Q: Which surface of the target, a bacterial PAS fold-containing protein, does this minibinder cover?

A: A largely hydrophobic patch formed by a helix near the target's N-terminus, the face of a beta sheet and nearby loops. The binder lays its first and third helices across it.

Q: The target sequence is: MVDSKVIEAFHLMWGNFPEPVMLVHKSREILAVNEACSSFGGAAGTKCSDKGSPEQHKGCLANKALATQKATYSKNKSGEKEVIGYWLPLTGYPEIYVHFGIGTTIDYNNLPQ

The starting binder is: GEEDSSDFYASFSSKRLKKMIQVFLESMLEALEKAFPDEKDSDTYKNLKEAIDQIMEAAENDDDEEHLFLIRQMVVDFQQYMMFIIIQSN

Structure prediction before any mutation:
Amino acid sequence: MVDSKVIEAFHLMWGNFPEPVMLVHKSREILAVNEACSSFGGAAGTKCSDKGSPEQHKGCLANKALATQKATYSKNKSGEKEVIGYWLPLTGYPEIYVHFGIGTTIDYNNLPQ
Amino acid sequence: GEEDSSDFYASFSSKRLKKMIQVFLESMLEALEKAFPDEKDSDTYKNLKEAIDQIMEAAENDDDEEHLFLIRQMVVDFQQYMMFIIIQSN
């Protein structure tokens, strides 16, 4: 059972973040999603693999982040988009991490100066 | 090496990195105001706000892609630290 303070803090910190963000348990259960993630099709209570992501890459980096308690990253291309995935462990809650991809919904290459 | 540097920076120009940093920092400012609406005099609020503003200014005044990438990594770590502070405060 996840401390409700963690869920509340996730929504305060990441709720208005413009890219999809997930709060994930080491079991790969999605504990919470932000609004951008909901609009992208993510939902709390599902497993991370249920979204059709490359599980072998996400799983390895998520496990490494949890084991080391240090952030891990991946660089990917999705079509013409360049996405950097992050797996961020949560201090005080070693079985939980925040996961998101920068560039998933925003094209930073075409932003005005 | 250069191959690593080229692969690293091929995904991110300085303009792109500055915008990524800006998006993170603006989101953190909104989160700060929502998490601490009546605590603008507290040391916690002031320290977080000052850190965000200093990072934002540093990124705007830098054009080196390697520096900007390091700043972006620091911003991601700071956002997790800020989440931890919010948990402790709520």

How is each mutant judged?

A: Against the template, the best design so far. All structures and binding changes are computed, coming from a model's assessment of each predicted interface, and none is measured. Replacements are always in the binder, and the residues they contact are the target's.

Q: What does Met28Phe/Glu30Asp do? In the first helix, Met28 grazes the target's Met13, and Glu30 its Asn16.

A: It is predicted to impair binding severely. Phe28 rests on Met13 and Asp30 hydrogen-bonds to Asn16, but the binder's Arg16 loses its salt bridge to the target's Glu82. That loss may outweigh the local gains.

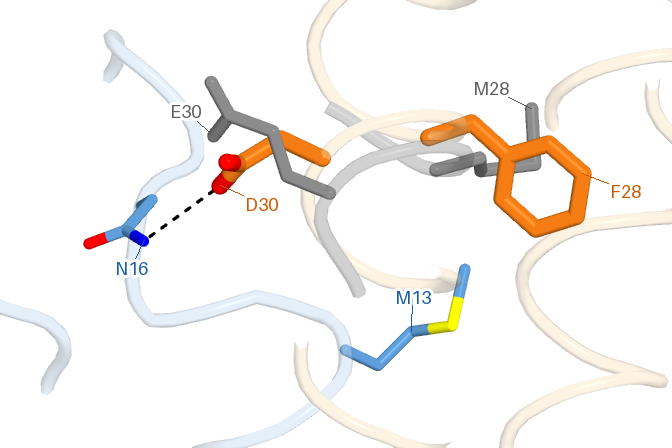
Met28Phe/Glu30Asp beside the target's Met13 and Asn16, with old side chains gray, new ones orange and target residues blue. In every panel, a dashed line is a polar contact in that particular model; the text follows the consensus of the predictions, so the two can differ.

Q: And Phe12Leu/Lys19Arg/Ser27Gln? Loop residue Phe12 lies on the target's Ile84, Lys19 on Tyr108 and Leu111, and Ser27 on Phe17.

A: Predicted affinity decreases sharply, and the binder shifts. Gln27 reaches Phe17 and Pro18, but Leu12 leaves Ile84 and Arg19 only skims its partners. Loosening two neighboring anchors is a plausible cause.

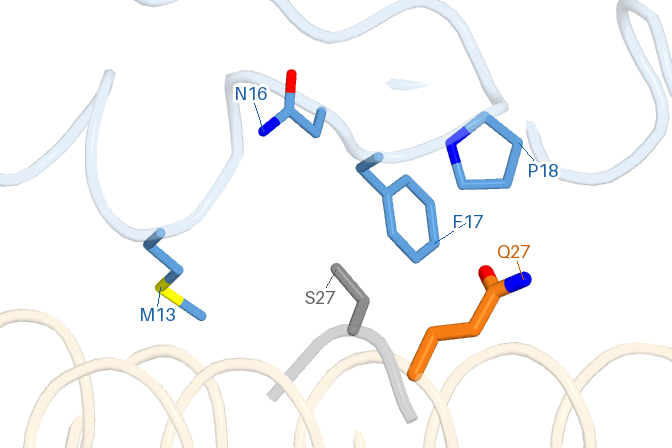
Ser27Gln with the target's Asn16, Phe17 and Pro18.

Q: What about Asp7Phe/Phe8Tyr/Met82Phe? The two loop residues brush the target's Lys75, while Met82, in the third helix, meets Met13.

A: Predicted binding is greatly reduced. Tyr8 settles against Lys75, Phe82 covers Leu12 and Met13, and Phe7 finds no stable partner. The binder moves, taking its Phe24 off the target's Phe100 and Ile102, so the added bulk may disturb the overall fit.

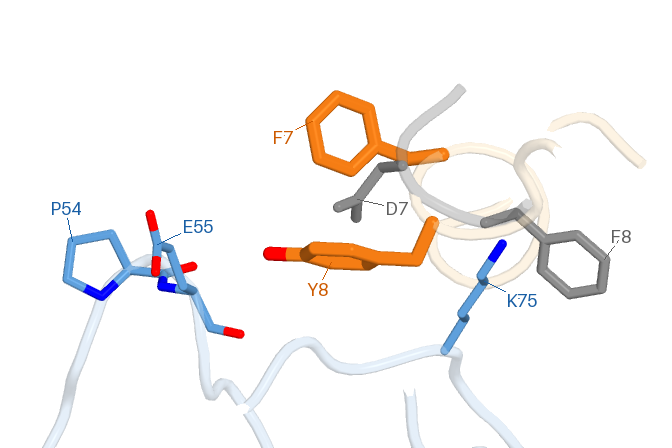
Phe8Tyr and Asp7Phe near the target's Pro54, Glu55 and Lys75, with the old binder laid onto the new pose.

Q: How does Lys19Arg/Ala35Asp fare? Lys19 lies against the target's Tyr108 and Leu111, and Ala35 just reaches Leu12.

A: Predicted affinity decreases steeply. The model cannot place the binder reliably, so no contacts explain the result. Arg19 has now appeared in two poor mutants, though never alone.

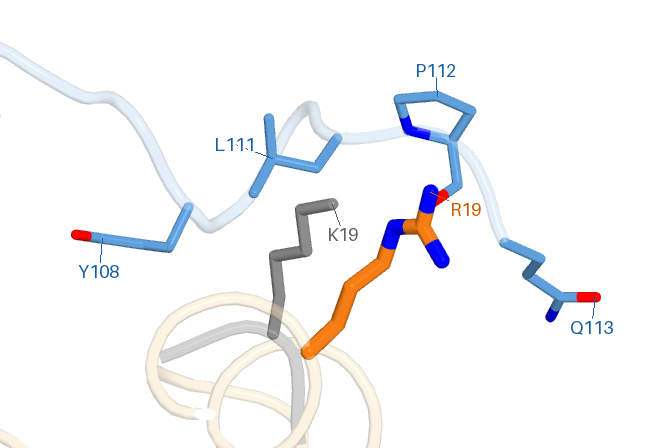
Lys19Arg near the target's Tyr108 and Leu111, with the mutant laid onto the template's pose.

Q: What happens with Phe24Arg/Ser27Tyr? Phe24 sits among the target's Phe17, Phe100 and Ile102, and Ser27 also touches Phe17.

A: The pair is predicted to improve binding and becomes the template. Tyr27 spreads over Asn16, Phe17 and Pro18, and the binder's Glu30 gains a hydrogen bond to Asn16. Arg24 hardly reaches Phe17 here. The broad tyrosine ring seems the likelier help, but the replacements are not separated.

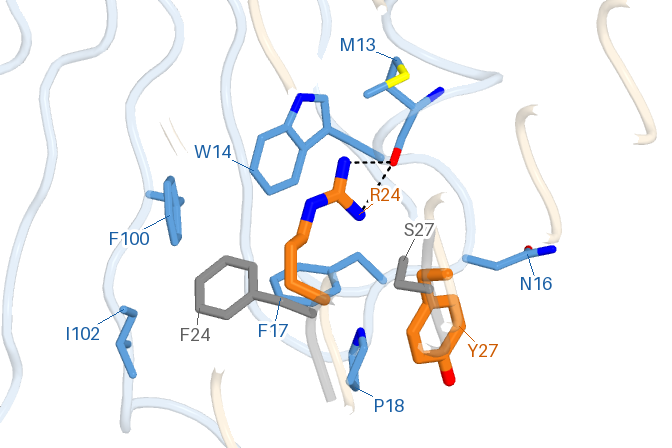
Phe24Arg/Ser27Tyr with the target's Asn16, Phe17, Pro18, Phe100 and Ile102.

Q: And Lys19Asn/Met83Phe? Lys19 still contacts the target's Tyr108 and Leu111, and Met83 nestles among Ala9, Phe10, Met13 and Leu90.

A: Predicted affinity increases, and both are carried forward. Asn19 keeps its partners and hydrogen-bonds to the Tyr108 backbone, while the binder's Lys15 and Arg16 gain backbone bonds to the target's Asn109 and Glu82. Phe83 adds Leu23 and Val98 to its contacts. A short polar group and a better-filled hydrophobic pocket could each contribute.

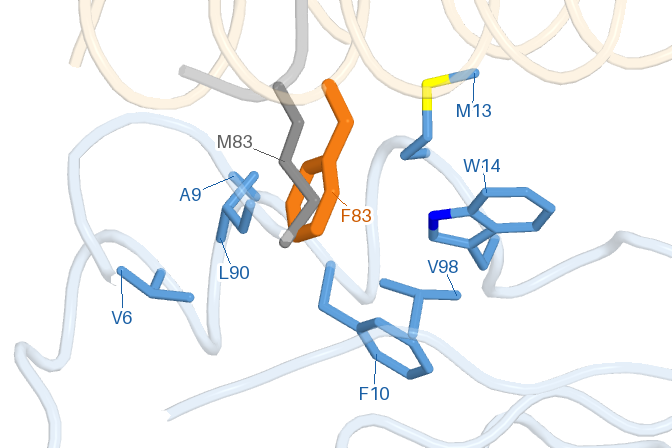
Met83Phe among the target's Ala9, Phe10, Met13, Leu90 and Val98.

Q: What of Asp4Glu/Asn19Gln/Ile87Leu? Asp4 has no lasting contact, Asn19 bonds to the target's Tyr108, and Ile87 touches Val6, Ala9, Leu90 and Tyr93.

A: Predicted binding is reduced. Glu4 stays free, and Leu87 trades Leu90 for Lys5. Gln19 retains only Leu111, and the backbone bonds made by the binder's Lys15 and Arg16 disappear. Glutamine may be one carbon too long for this network.

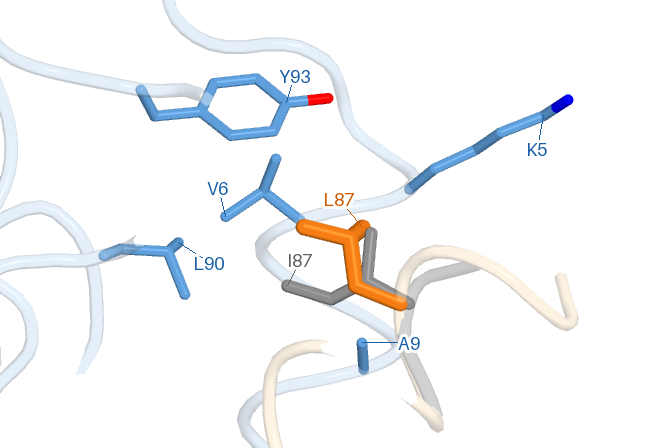
Ile87Leu with the target's Lys5, Val6, Ala9, Leu90 and Tyr93.

Q: And Ser13Leu/Gln80Arg/Met82Gln? Ser13 grazes the target's Asn109, Gln80 hydrogen-bonds to the backbone of Leu88 and Pro89, and Met82 rests on Met13.

A: This mutant is predicted to impair binding heavily. No dependable pose emerges, which leaves the cause open.

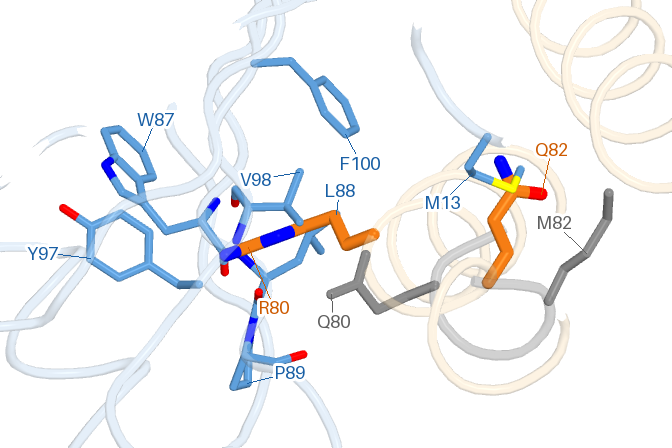
Gln80Arg and Met82Gln near the target's Met13, Leu88 and Pro89, with the mutant laid onto the template's pose.

Q: What does Tyr9Asp/Ile87Phe bring? Tyr9 has no steady partner, while Ile87 fits among the target's Val6, Ala9, Leu90 and Tyr93.

A: A large decrease in predicted affinity. Asp9 forms a salt bridge with Lys75 but also approaches the like-charged Glu82. Phe87 gains Lys5 and loses Ala9 and Leu90. Charge repulsion, a ring too bulky to seat, or both may be responsible.

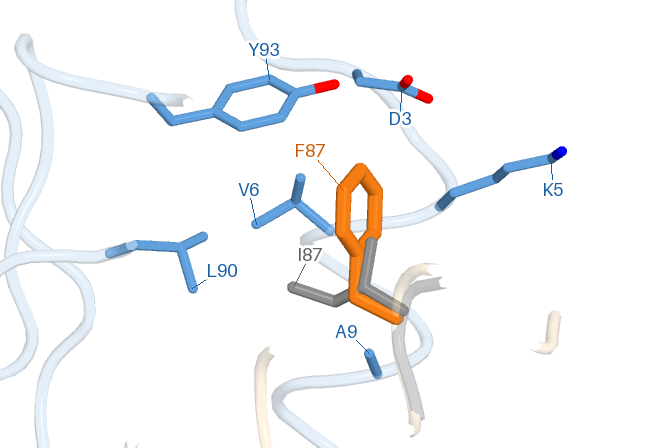
Ile87Phe with the target's Lys5, Val6, Ala9, Leu90 and Tyr93.

Q: How about Phe69Gln/Gln80Arg? Phe69 leans on the target's Tyr73, and Gln80, besides its backbone bonds, touches Leu88 and Val98.

A: Predicted binding is essentially unchanged, and the template stays. The binder's Gln69 makes no steady contact, while Arg80 bonds to the backbone of the target's Gln69 and Pro89. Arginine is evidently tolerated here, so it seems unlikely to explain the Ser13Leu/Gln80Arg/Met82Gln result alone.

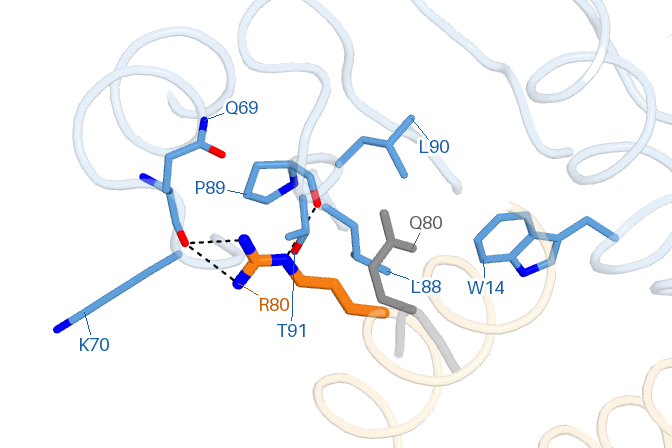
Gln80Arg with the target's Gln69, Leu88 and Pro89.

Q: And Arg24Tyr/Gln80His? In this template Arg24 lies along the target's Phe17, Phe100 and Ile102, and Gln80 holds the Leu88 and Pro89 backbone.

A: Predicted binding is strongly reduced, with the binder displaced. Tyr24 misses Phe100, and His80 merely brushes Thr91. The rigid rings may be unable to follow the surface as the longer, flexible side chains do.

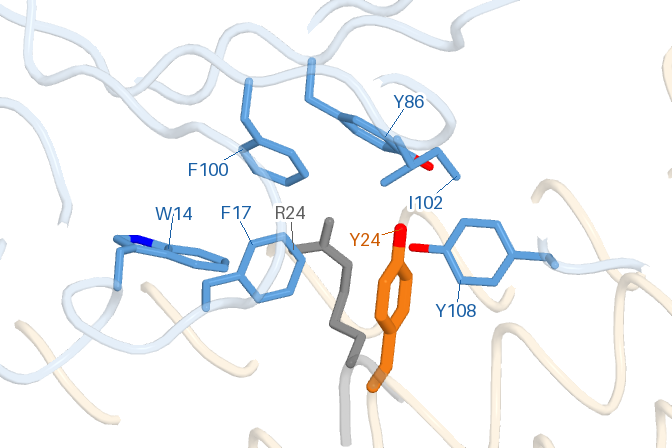
Arg24Tyr with the target's Phe17, Phe100 and Ile102.

Q: What about Gln79Tyr/Gln80Arg? Gln79 contacts the target's Met13 and Trp14, and Gln80 contacts Leu88, Pro89 and Val98.

A: Predicted affinity decreases. Tyr79 extends to Phe100, and Arg80 hydrogen-bonds to Gln69, Pro89 and Thr91. However, the binder's Arg24 loses Phe100 and its Val76 loses Leu88. Since Arg80 is tolerated in another mutant, crowding by tyrosine is the stronger suspect.

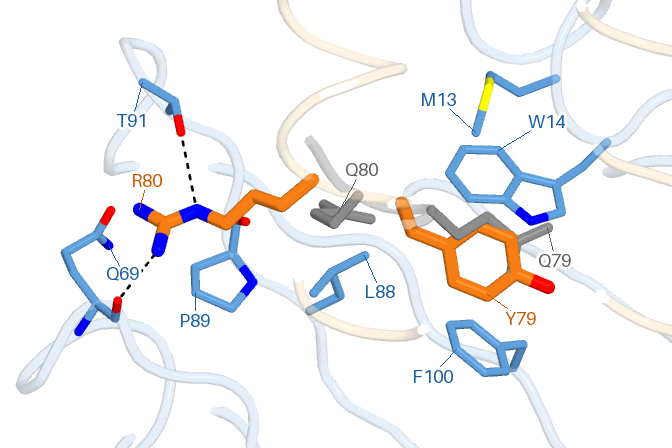
Gln79Tyr/Gln80Arg with the target's Met13, Trp14, Leu88, Pro89 and Phe100.

Q: And Ala10Pro/Asn90Ser? Ala10 sits free in a loop, and the backbone of Asn90, at the binder's C-terminus, bonds to the target's Lys5.

A: There is no clear change in predicted binding, so neither is kept. Pro10 skims Lys75 and Ser90 rests against Lys5. Both positions probably matter little at the rim of the interface.

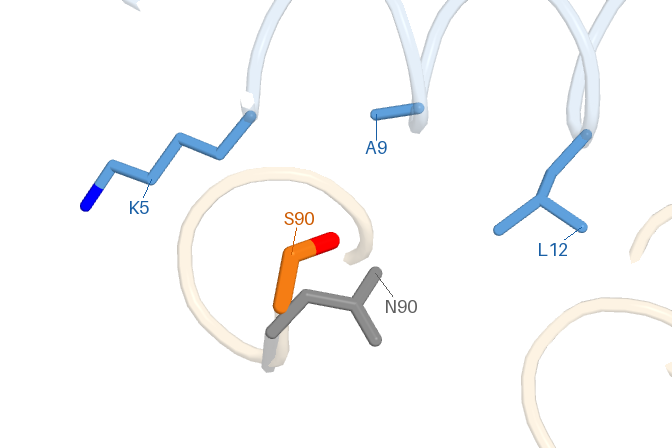
Asn90Ser near the target's Lys5, Ala9 and Leu12.

Q: What follows from Gln79Met/Phe83Val? Gln79 touches the target's Met13 and Trp14, and Phe83 occupies the pocket lined by Ala9, Phe10, Met13, Leu23, Leu90 and Val98.

A: The pair is predicted to impair binding greatly. Met79 keeps both neighbors, but Val83 reaches only Met13 and Leu90. Valine most likely leaves the pocket underfilled.

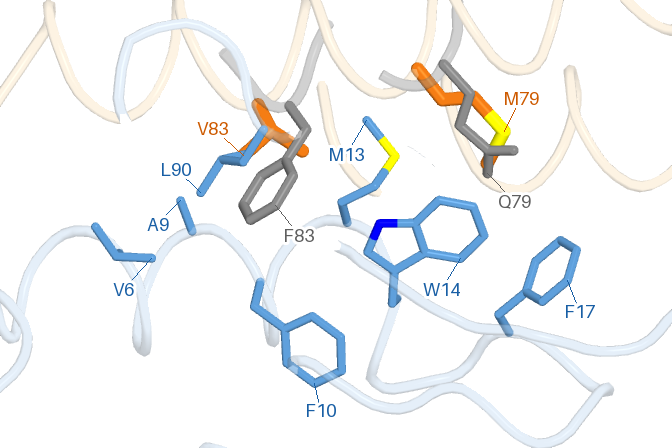
Gln79Met/Phe83Val with the target's Ala9, Phe10, Met13, Trp14 and Leu90.

Q: And Ser6Thr/Tyr9Leu/Tyr27Phe? The two loop residues lack stable contacts, while Tyr27 covers the target's Asn16, Phe17 and Pro18.

A: Predicted binding is reduced. Thr6 and Leu9 remain free, and Phe27 keeps the same partners, although the binder's Arg24 slips off Phe17 and Ile102. The contacts do not show whether the missing hydroxyl or the altered loop is responsible.

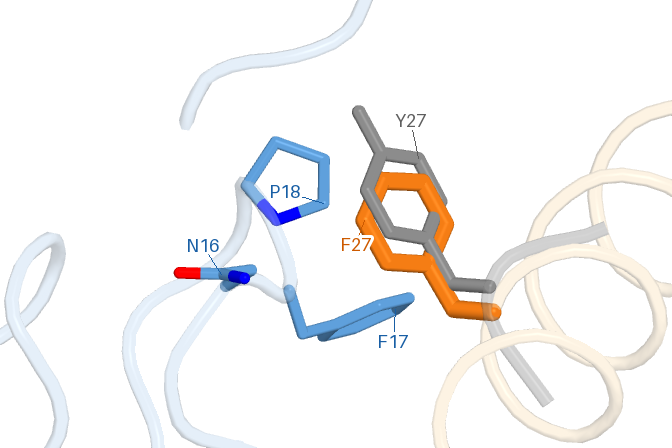
Tyr27Phe with the target's Asn16, Phe17 and Pro18.

Q: How does Gln73His/Gln80Met/Phe84Arg do? Gln73 touches the target's Tyr73 and bonds to Tyr86, Gln80 bonds to the Leu88 and Pro89 backbone, and Phe84 rests on Thr91.

A: Predicted binding is improved, making this the template. Met80 gives up the backbone bonds and nestles among Trp14, Leu88, Leu90 and Val98. Arg84 lies along Leu90 and Thr91, and His73 keeps only Tyr73. Methionine's fit to those nonpolar side chains is a reasonable explanation, though all three changes share the result.

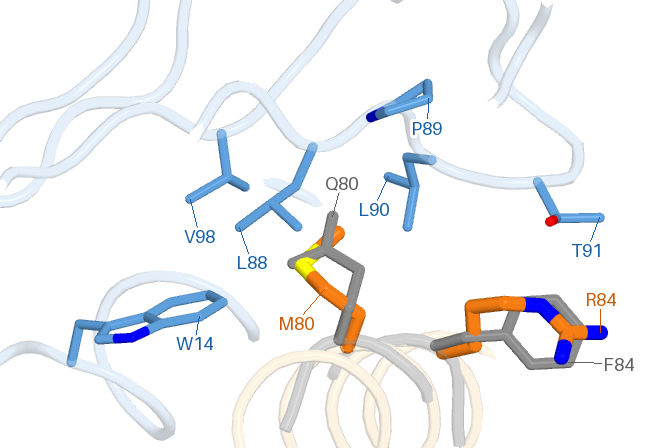
Gln80Met and Phe84Arg with the target's Trp14, Leu88, Leu90, Thr91 and Val98.

Q: What about Arg24Lys/Ile86Phe? Arg24 spans the target's Phe17, Phe100 and Ile102, and Ile86 touches Ala9.

A: Predicted affinity decreases. Phe86 adds Leu12 and Met13, but Lys24 loses Ile102. Lysine keeps the charge without arginine's broad, flat tip, which may matter here, or Phe86 may crowd the target's helix.

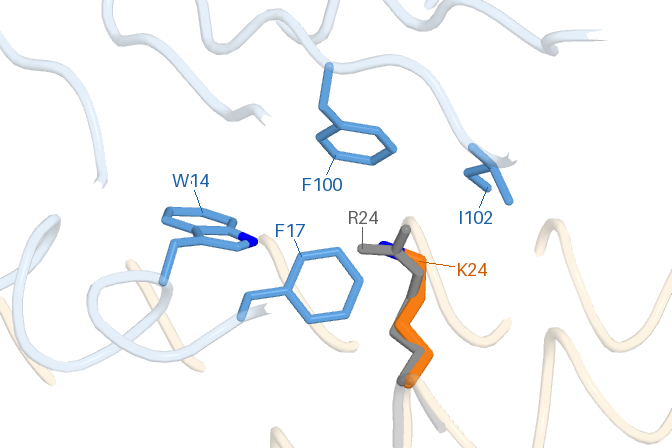
Arg24Lys with the target's Trp14, Phe17, Phe100 and Ile102.

Q: And Asn19Gln/Val76Ile/Gln79Arg? Asn19 bonds to the target's Tyr108 backbone, Val76 sits on Tyr86, Leu88 and Phe100, and Gln79 touches Met13 and bonds to Trp14.

A: This mutant is predicted to impair binding markedly. Gln19 again loses Tyr108, and the neighboring backbone bonds vanish as before. Ile76 drops Phe100, and Arg79 only leans on Trp14. Each larger side chain makes fewer contacts, suggesting that these sites have little spare room.

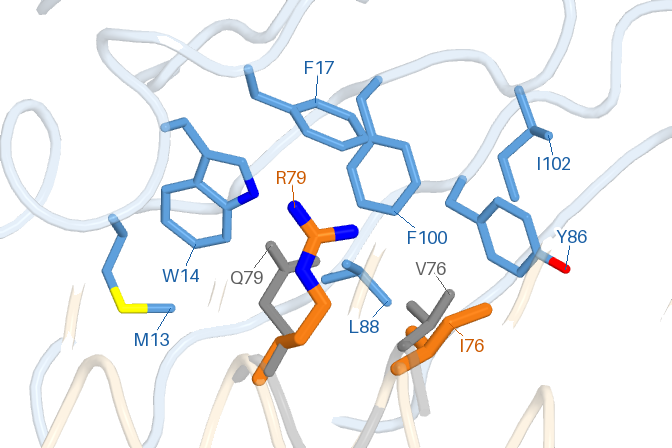
Val76Ile and Gln79Arg with the target's Met13, Trp14, Tyr86, Leu88 and Phe100.

Q: Which design comes out best overall?

A: The one carrying Lys19Asn/Phe24Arg/Ser27Tyr/Gln73His/Gln80Met/Met83Phe/Phe84Arg. Its predicted binding is greatly improved over the start, and its interface is modelled with confidence.

Its sequence is: GEEDSSDFYASFSSKRLKNMIQVRLEYMLEALEKAFPDEKDSDTYKNLKEAIDQIMEAAENDDDEEHLFLIRHMVVDFQMYMFRIIIQSN

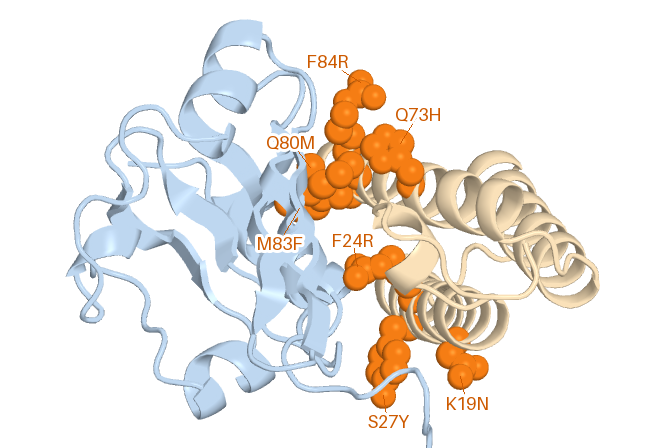
The final complex, with the target pale blue, the binder pale orange and side chains that differ from the start as orange spheres.

Q: So what does this target want from a binder?

A: The predictions favor a well-fitted hydrophobic core on the third helix. That means a large aromatic at binder position 83 for the pocket around the target's Phe10 and Met13, a flexible methionine at 80 against Trp14 and Leu88, a compact valine at 76 on the sheet, and isoleucine at 87 by Ala9 and Leu90. Glutamine at 79 supplies a hydrogen bond to Trp14.

On the first helix, they favor tyrosine at 27 over the target's Asn16 to Pro18 loop, arginine at 24 across Phe17, Phe100 and Ile102, and a short asparagine at 19 bonding to the Tyr108 backbone.

They disfavor shrinking 83, putting glutamine or arginine at 19, and enlarging 76, 79 or 87, although each is judged only alongside other replacements. Above all, they argue against gaining a local contact at the cost of shifting the binder or dislodging its existing anchors.